Nanobody variants against a phage protein

Target, a phage protein: MSKENKVITLIVGENEITFEPNIVAYNSMINDMAMDNKVVPIVTYLRRIVQPASKSILDEWLKIPGAAMQIVEKVNAEYAPKLEIEIKN

Starting nanobody binder, numbered sequentially along the chain: EVQLVESGGGLVQPGRSLTLSCAASGSLSSLNFVGWYRQAPGKQRELVAAILGGNTNYADSVKGRFTISRDNAKNSIYLQMNSLRPEDTALYYCARDRGLFSLEFYWGQGTQVTVSS

Predicted structure:
């Protein structure tokens, strides 16, 4: 909706982690992803959009294998919803 | 469940061209990685070319010679292979991710490309 102020709070275990995604960071993640190299761009994205107060908590969770993928999936479900797009005949 | 079927492989002489096709049974979205991998006998499967939206990625060994494309309306992925070399001999697999944030793929059965004089 708003171009700047989407705030997404996740509960991971007993911790809250708050993110502020933006389109520049999202597009950079997509542009840096490769079929055989997804984890690094995703970790970079999450660290780029996390609120400062949640950064240490995020970093601890990111030490767990597979955490980045699970966290980004939840953030993305809210930030980049599916659009209905059709070709007019 | 997605099924992928490759075609277009064959025996060709060095320097010739081939076009591989991959027909997908499910809808392709611009946010699905699709790509081609290859596996030569005794070697690990390696990425050849991949595409997400408008962004392409190629293995160094094929850059400038191979071109990946996709046609979402036909649920198809293509690999144009020019200036083929004997080292391009391999079983070529079409692959599609199971989701943008998944490390798992759907795979085809493969089509053999043999480059020999």
């Amino acid at each position: 909706m708003s171009k700047e102020n989407k705030v997404i709070t996740l509960i991971v275990g007993e911790n809250e982690i708050t993110f502020e995604p933006n389109i520049v960071a999202y597009n950079s993640m997509i542009n840096d992803m490769a079929m055989d190299n997804k984890v690094v761009p995703i970790v970079t994205y999450l660290r780029r959009i996390v609120q400062p107060a949640s950064k240490s908590i995020l970093d601890e969770w990111l030490k767990i294998p597979g955490a980045a993928m699970q966290i980004v999936e939840k953030v993305n479900a809210e930030y980049a919803p599916k659009l209905e797009i059709e070709i007019k005949n | 469940e997605v099924q992928l079927v490759e075609s277009g492989g064959g025996l060709v002489q060095p320097g010739r061209s081939l076009t591989l096709s991959c027909a997908a049974s499910g809808s392709l979205s611009s946010l699905n990685f699709v790509g081609w991998y290859r596996q030569a006998p005794g070697k690990q499967r390696e990425l050849v070319a991949a595409i997400l939206g408008g962004n392409t990625n190629y293995a160094d060994s094929v850059k400038g010679r191979f071109t990946i494309s996709r046609d979402n309306a036909k649920n198809s992925i293509y690999l144009q292979m020019n200036s083929l070399r004997p080292e391009d001999t391999a079983l070529y697999y079409c692959a599609r991710d199971r989701g943008l944030f998944s490390l798992e793929f759907y795979w085809g059965q493969g089509t053999q490309v043999t480059v020999s004089s």

All structures and binding effects here are computed predictions, not experimental measurements.

The first variant carries N57V in CDR2, where the binder's Asn57 only grazes target Ala34. This binder is predicted to bind far more loosely than the starting design, which remains the running best. No reliable bound structure emerges for it. Valine is nonpolar and branches close to the backbone, so it may disturb the local conformation, but the one faint contact does not explain so large a loss.

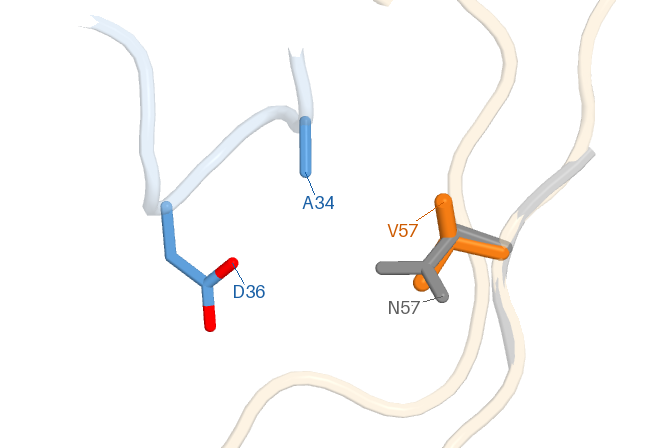
N57V overlaid on the earlier design's pose near target Ala34 and Asp36, with the old side chain gray, the new one orange and target residues blue. The close-ups each come from a single predicted structure, whose polar contacts are dashed; the text follows the consensus of the predictions, so the two can differ.

F101L changes a CDR3 phenylalanine that rests against target Met29, Ile42, Val72 and Asn76. The binder with F101L is a far weaker predicted hit than the running best. Its placement on the target is too uncertain to read contacts from. Leucine keeps the hydrophobic character but probably cannot span this helical surface as a broad ring does.

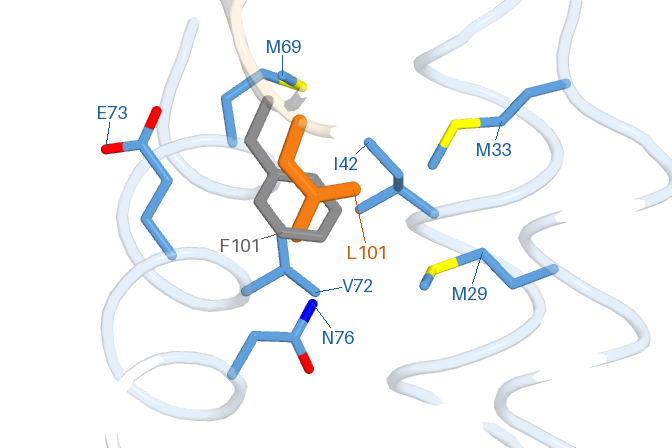
F101L, with target residues including Met29, Ile42, Val72 and Asn76.

F105Y adds a hydroxyl to a CDR3 ring that lies against target Met35. With F105Y introduced, predicted affinity rises, and this variant becomes the running best. Tyr105 keeps the contact with Met35 and also hydrogen bonds to its backbone, while the binder's framework Leu47 now reaches the same methionine. The gain likely comes from adding a polar anchor without giving up the aromatic packing.

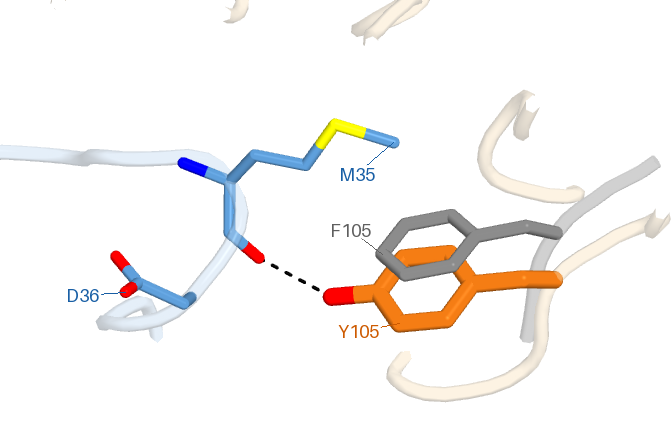
F105Y beside target Met35 and Asp36.

F33I alters CDR1, where the binder's Phe33 touches target Met33, Ala34, Met35 and Lys38. With F33I, the binder is expected to hold the target less firmly, so phenylalanine stays. Ile33 keeps the other partners but loses target Met33, which the binder's Phe101 now contacts. The smaller, branched side chain seems to cover this target loop less completely.

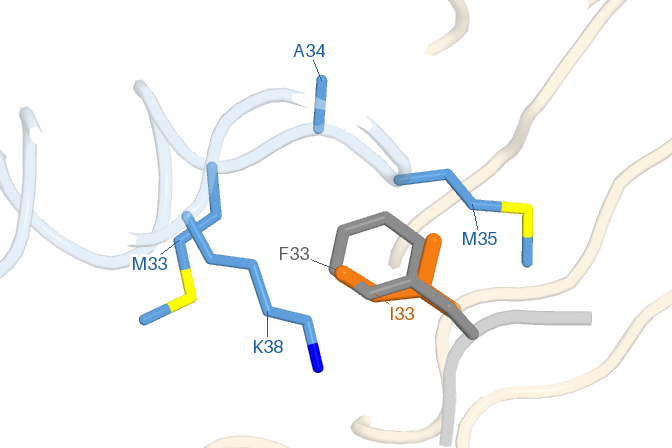
F33I with target Met33, Ala34, Met35 and Lys38.

L100W enlarges a CDR3 leucine that sits against target Ile30 and Met33 and hydrogen bonds through its backbone to Lys38. On this binder, the mutation gives far looser predicted binding and is dropped. The variant cannot be placed on the target with confidence. Tryptophan may be too bulky for the space, and making room for it could pull the CDR3 backbone away from Lys38.

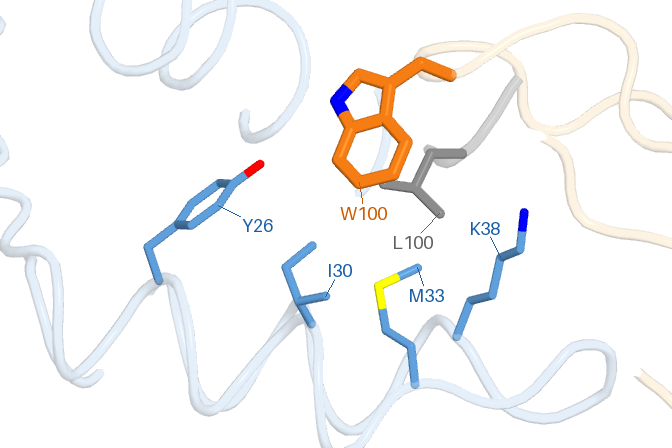
L100W overlaid on the earlier design's pose, with target Tyr26, Ile30, Met33 and Lys38.

F33M puts a flexible chain in place of the CDR1 ring that covers target Met33, Ala34, Met35 and Lys38. The binder with F33M is a weaker predicted hit than the running best and is set aside. The new methionine reaches all the same residues, and the binder's Leu52 picks up target Met33, so no lost partner accounts for the decline. A flat, rigid ring may fit more closely and give up less freedom of movement on binding.

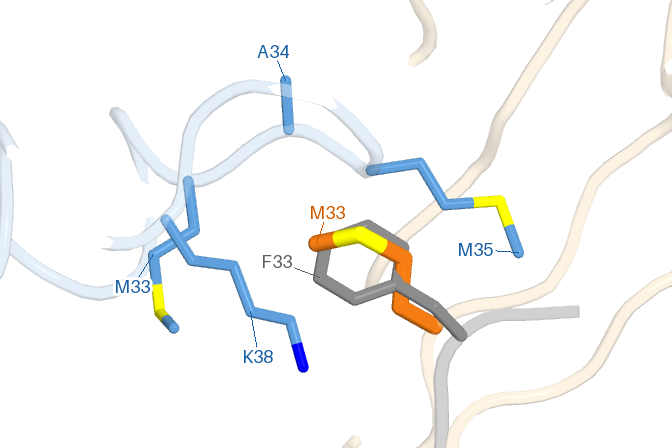
F33M with target Met33, Ala34, Met35 and Lys38.

A50F replaces a CDR2 alanine whose methyl group meets target Met35. With A50F introduced, computed affinity rises, and the running best now carries both F105Y and A50F. Phe50 touches target Ala34 as well as Met35. The ring probably fills space that alanine leaves open, burying more of the nonpolar surface of the target loop.

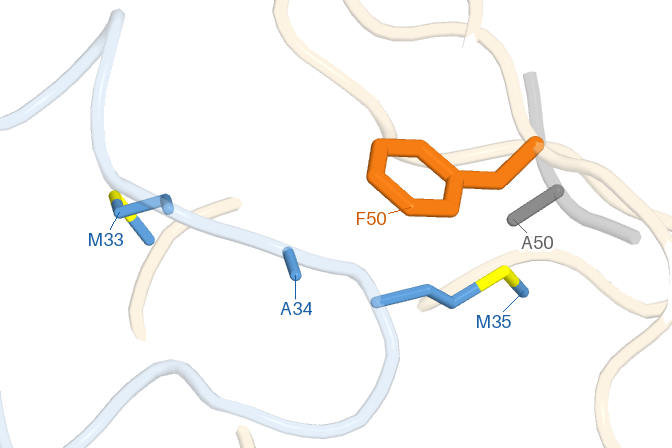
A50F next to target Met33, Ala34 and Met35.

F101L comes up again, now alongside Phe50 and Tyr105, with the binder's Phe101 still against target Met29, Ile42, Val72 and Asn76. With F101L, the modelled binder holds the target far less firmly, and the running best is unchanged. This time the contacts can be read: Leu101 retains Val72 and Asn76 and gains target Met33, but loses Met29 and Ile42. That supports the idea that leucine is too small to bridge the patch.

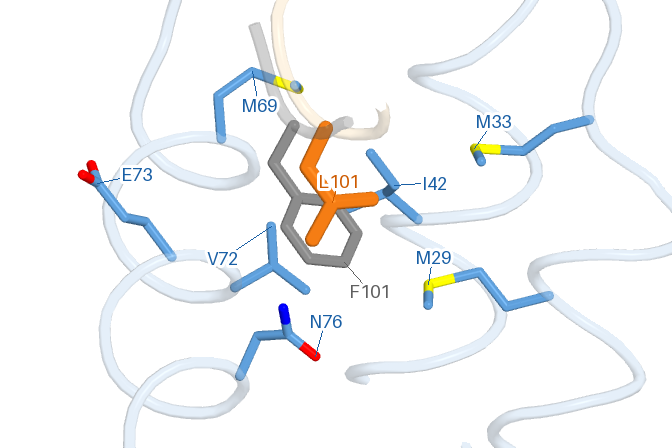
F101L among target residues including Met29, Met33, Ile42, Val72 and Asn76.

S102A removes the hydroxyl from a CDR3 serine whose backbone hydrogen bonds to target Lys38. This variant is predicted to bind the target more loosely, so serine is kept. Ala102 makes the same backbone bond, which leaves the loss unexplained by the contacts. The hydroxyl may help hold CDR3 in shape or suit a position exposed to water.

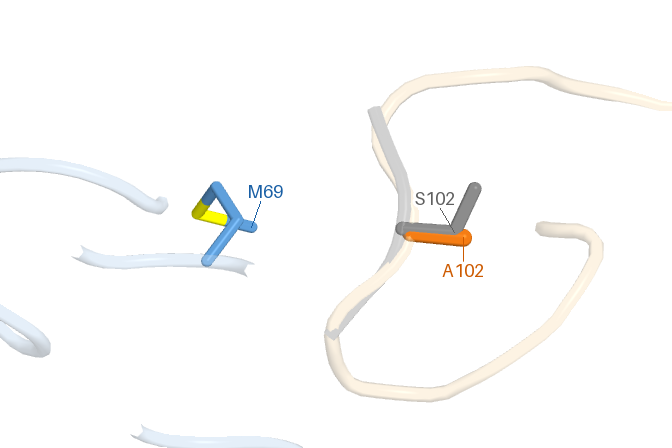
S102A shown with target Met69.

R96K swaps one positive side chain for another in CDR3, where Arg96 has only marginal contact with target Met35. The binder with R96K is predicted to be a hit comparable to the running best, which keeps its arginine. Lys96 is just as peripheral. With the charge preserved and little target contact at stake, the interface probably changes very little.

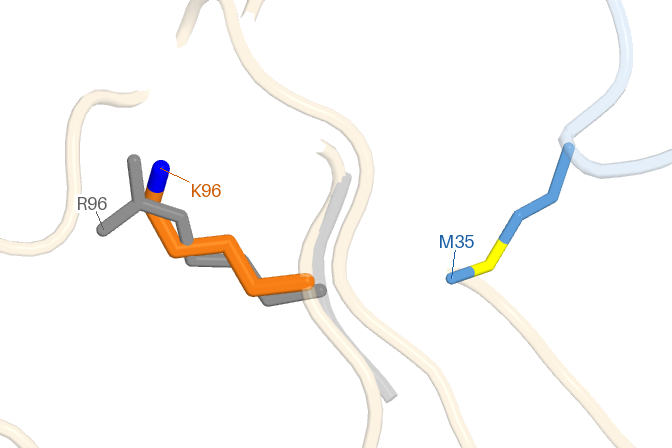
R96K shown with target Met35.

F50I exchanges the CDR2 ring lying over target Ala34 and Met35 for a branched aliphatic side chain. With F50I introduced, predicted affinity falls steeply, and Phe50 stays. The prediction gives no dependable arrangement of the complex. Both the smaller alanine and the larger phenylalanine are accommodated here, so shape is a likelier cause than size. Branching next to the backbone may crowd the target loop or neighboring binder residues.

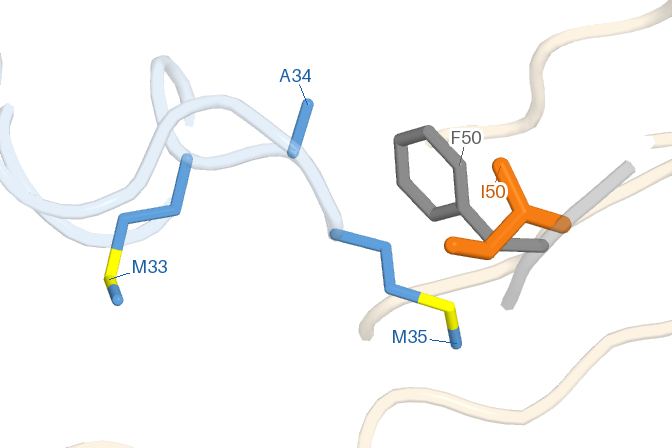
F50I next to target Met33, Ala34 and Met35.

L103P changes a CDR3 leucine that contacts target Lys38, Val39 and Met69. With L103P, the binder is expected to hold the target far less firmly, and the mutation is discarded. Pro103 reaches only Met69. Losing Lys38 and Val39 probably accounts for part of the drop, and proline's restricted backbone may also strain the loop.

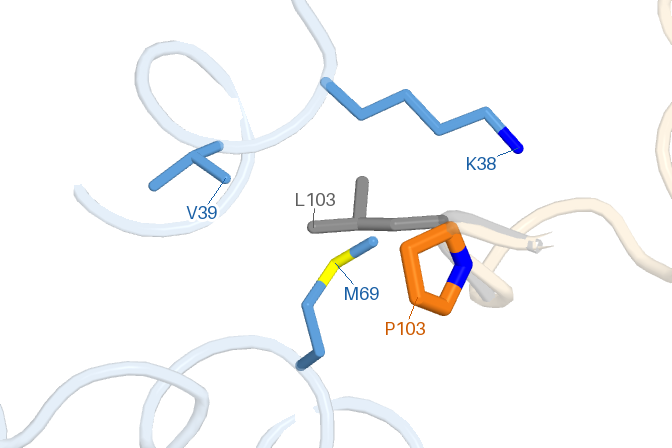
L103P with target Lys38, Val39 and Met69.

F33Y adds a hydroxyl to the CDR1 ring in contact with target Met33, Ala34, Met35 and Lys38. On this binder, the predicted result is far looser binding, so Phe33 is retained. Tyr33 keeps those contacts and adds hydrogen bonds to the backbone of target Met33 and Ala34, while the binder's Leu47 loses a contact it has with target Asp36 in the running best. These changes do not readily explain a large loss. Burying the hydroxyl may cost more in lost hydration and disturbed packing than the new bonds repay.

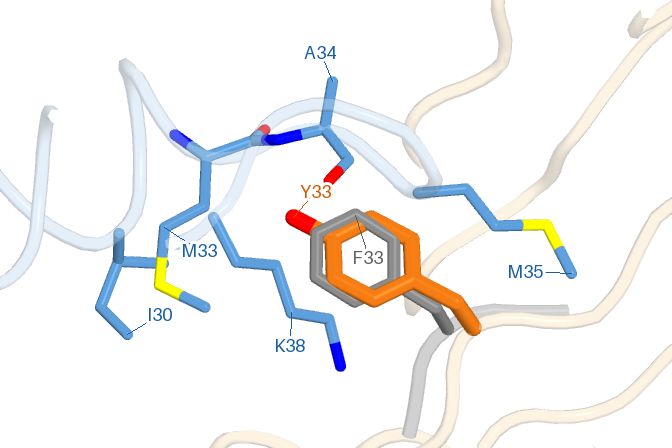
F33Y with target Ile30, Met33, Ala34, Met35 and Lys38.

V34T puts a polar residue of similar shape in place of the binder's Val34, a CDR1 residue that just brushes target Met35. The binder with V34T is a comparable hit in the prediction, and the running best stands. Thr34 has the same slight contact. The side chain is probably too little involved with the target for its polarity to matter.

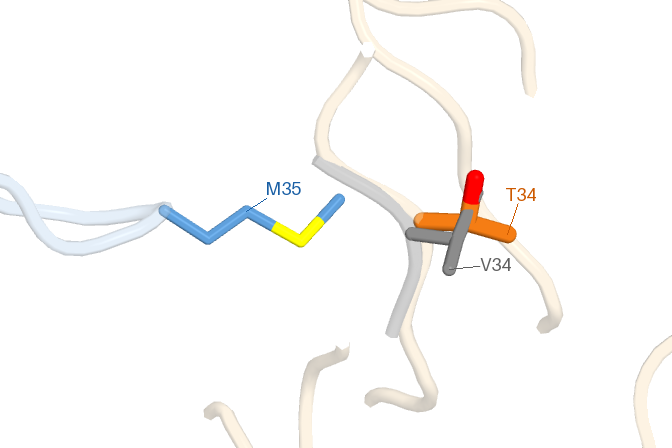
V34T shown with target Met35.

F101Y adds a hydroxyl to the CDR3 ring set against target Met29, Ile42, Val72 and Asn76. With F101Y introduced, modelled affinity rises, and the mutation joins A50F and F105Y in the running best. Tyr101 keeps Met29, Val72 and Asn76, trades Ile42 for target Glu73, and hydrogen bonds to Asn76. It appears to preserve the broad ring that leucine lacks while also matching the polar edge of the patch.

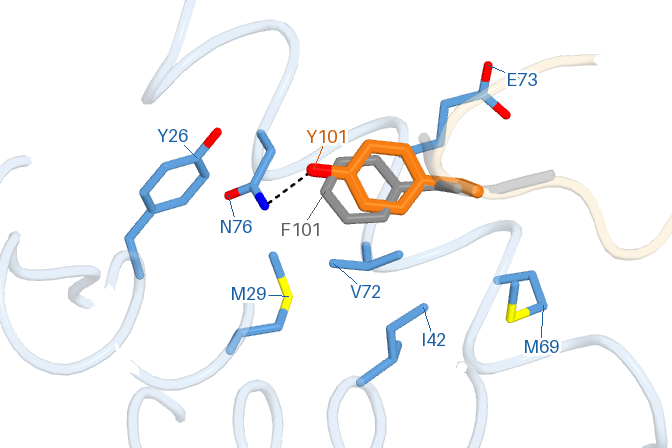
F101Y among target residues including Met29, Ile42, Val72, Glu73 and Asn76.

V34I lengthens the binder's CDR1 valine at the fringe of target Met35. With V34I, the binder is predicted to hold the target about as firmly as the running best, and valine stays. Ile34 still makes only glancing contact. Together with the threonine variant, this suggests that the position tolerates modest changes in size or polarity without gaining from them.

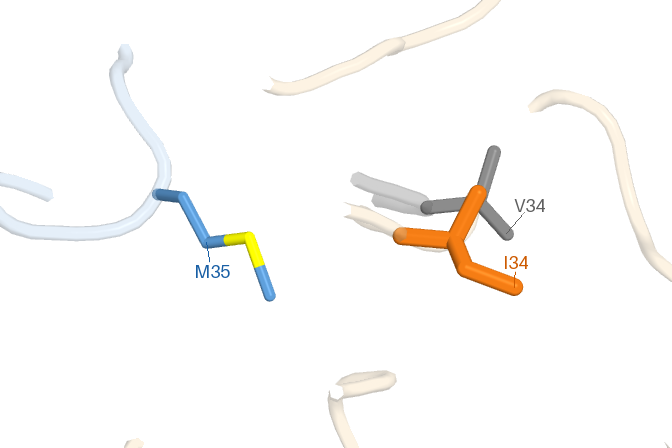
V34I shown with target Met35.

G99R places a long, positive side chain on a CDR3 glycine whose backbone hydrogen bonds to target Lys38. This variant is computed to bind the target far more loosely and is not carried forward. No trustworthy binding geometry is found. Glycine may permit a backbone shape or close approach that arginine cannot, and added positive charge near Lys38 could also be unfavorable.

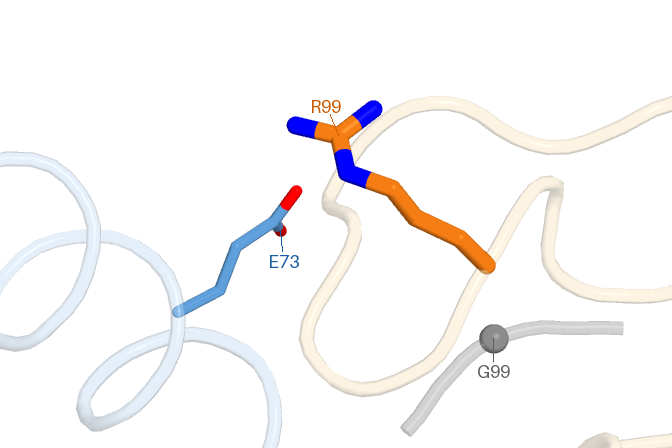
G99R shown with target Glu73.

The best design overall carries A50F, F101Y and F105Y, and is predicted to bind far better than the starting design, with a confidently modelled interface.

Its sequence: EVQLVESGGGLVQPGRSLTLSCAASGSLSSLNFVGWYRQAPGKQRELVAFILGGNTNYADSVKGRFTISRDNAKNSIYLQMNSLRPEDTALYYCARDRGLYSLEYYWGQGTQVTVSS

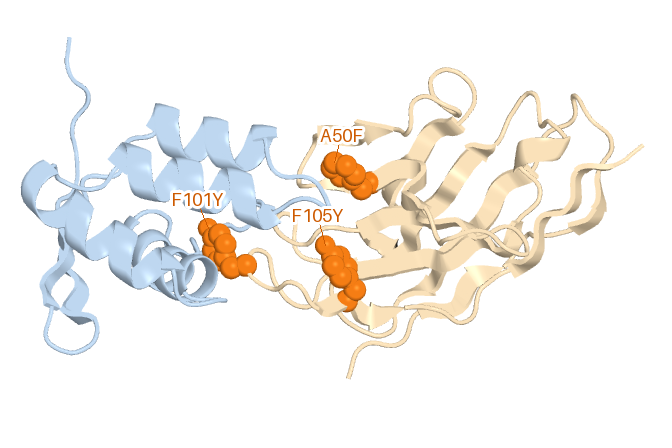
The whole final complex, with the target pale blue, the binder pale orange and the side chains changed by A50F, F101Y and F105Y as orange spheres.

The predictions favor a binder that surrounds the target loop from Met33 to Asp36, especially Met35, with aromatic and hydrophobic side chains. The binder's Phe33, Phe50 and Tyr105 do this together with framework Tyr37 and Leu47. Among the residues tried, phenylalanine is preferred at binder positions 33 and 50, and tyrosine at 105, where its hydroxyl reaches the target backbone. Against the target's helices, the predictions favor an aromatic ring at binder position 101, best of all a tyrosine that bonds to target Asn76, with leucines kept at 100 and 103.

Target Lys38 is the main polar anchor, held by a salt bridge from the binder's Asp97 and by backbone hydrogen bonds from Gly99, Leu100 and Ser102. The binder's Asn55 also bonds to target Asn31, though neither it nor Asp97 is tested by mutation.

The predictions argue against arginine at binder position 99, tryptophan at 100, alanine at 102, proline at 103 and valine at 57, and against replacing the rings at 33, 50 or 101 with aliphatic side chains. Conservative changes at 34 and 96 make little difference. An added hydrogen bond has to be judged site by site: the same change from phenylalanine to tyrosine that improves predicted binding at 101 and 105 sharply weakens it at 33.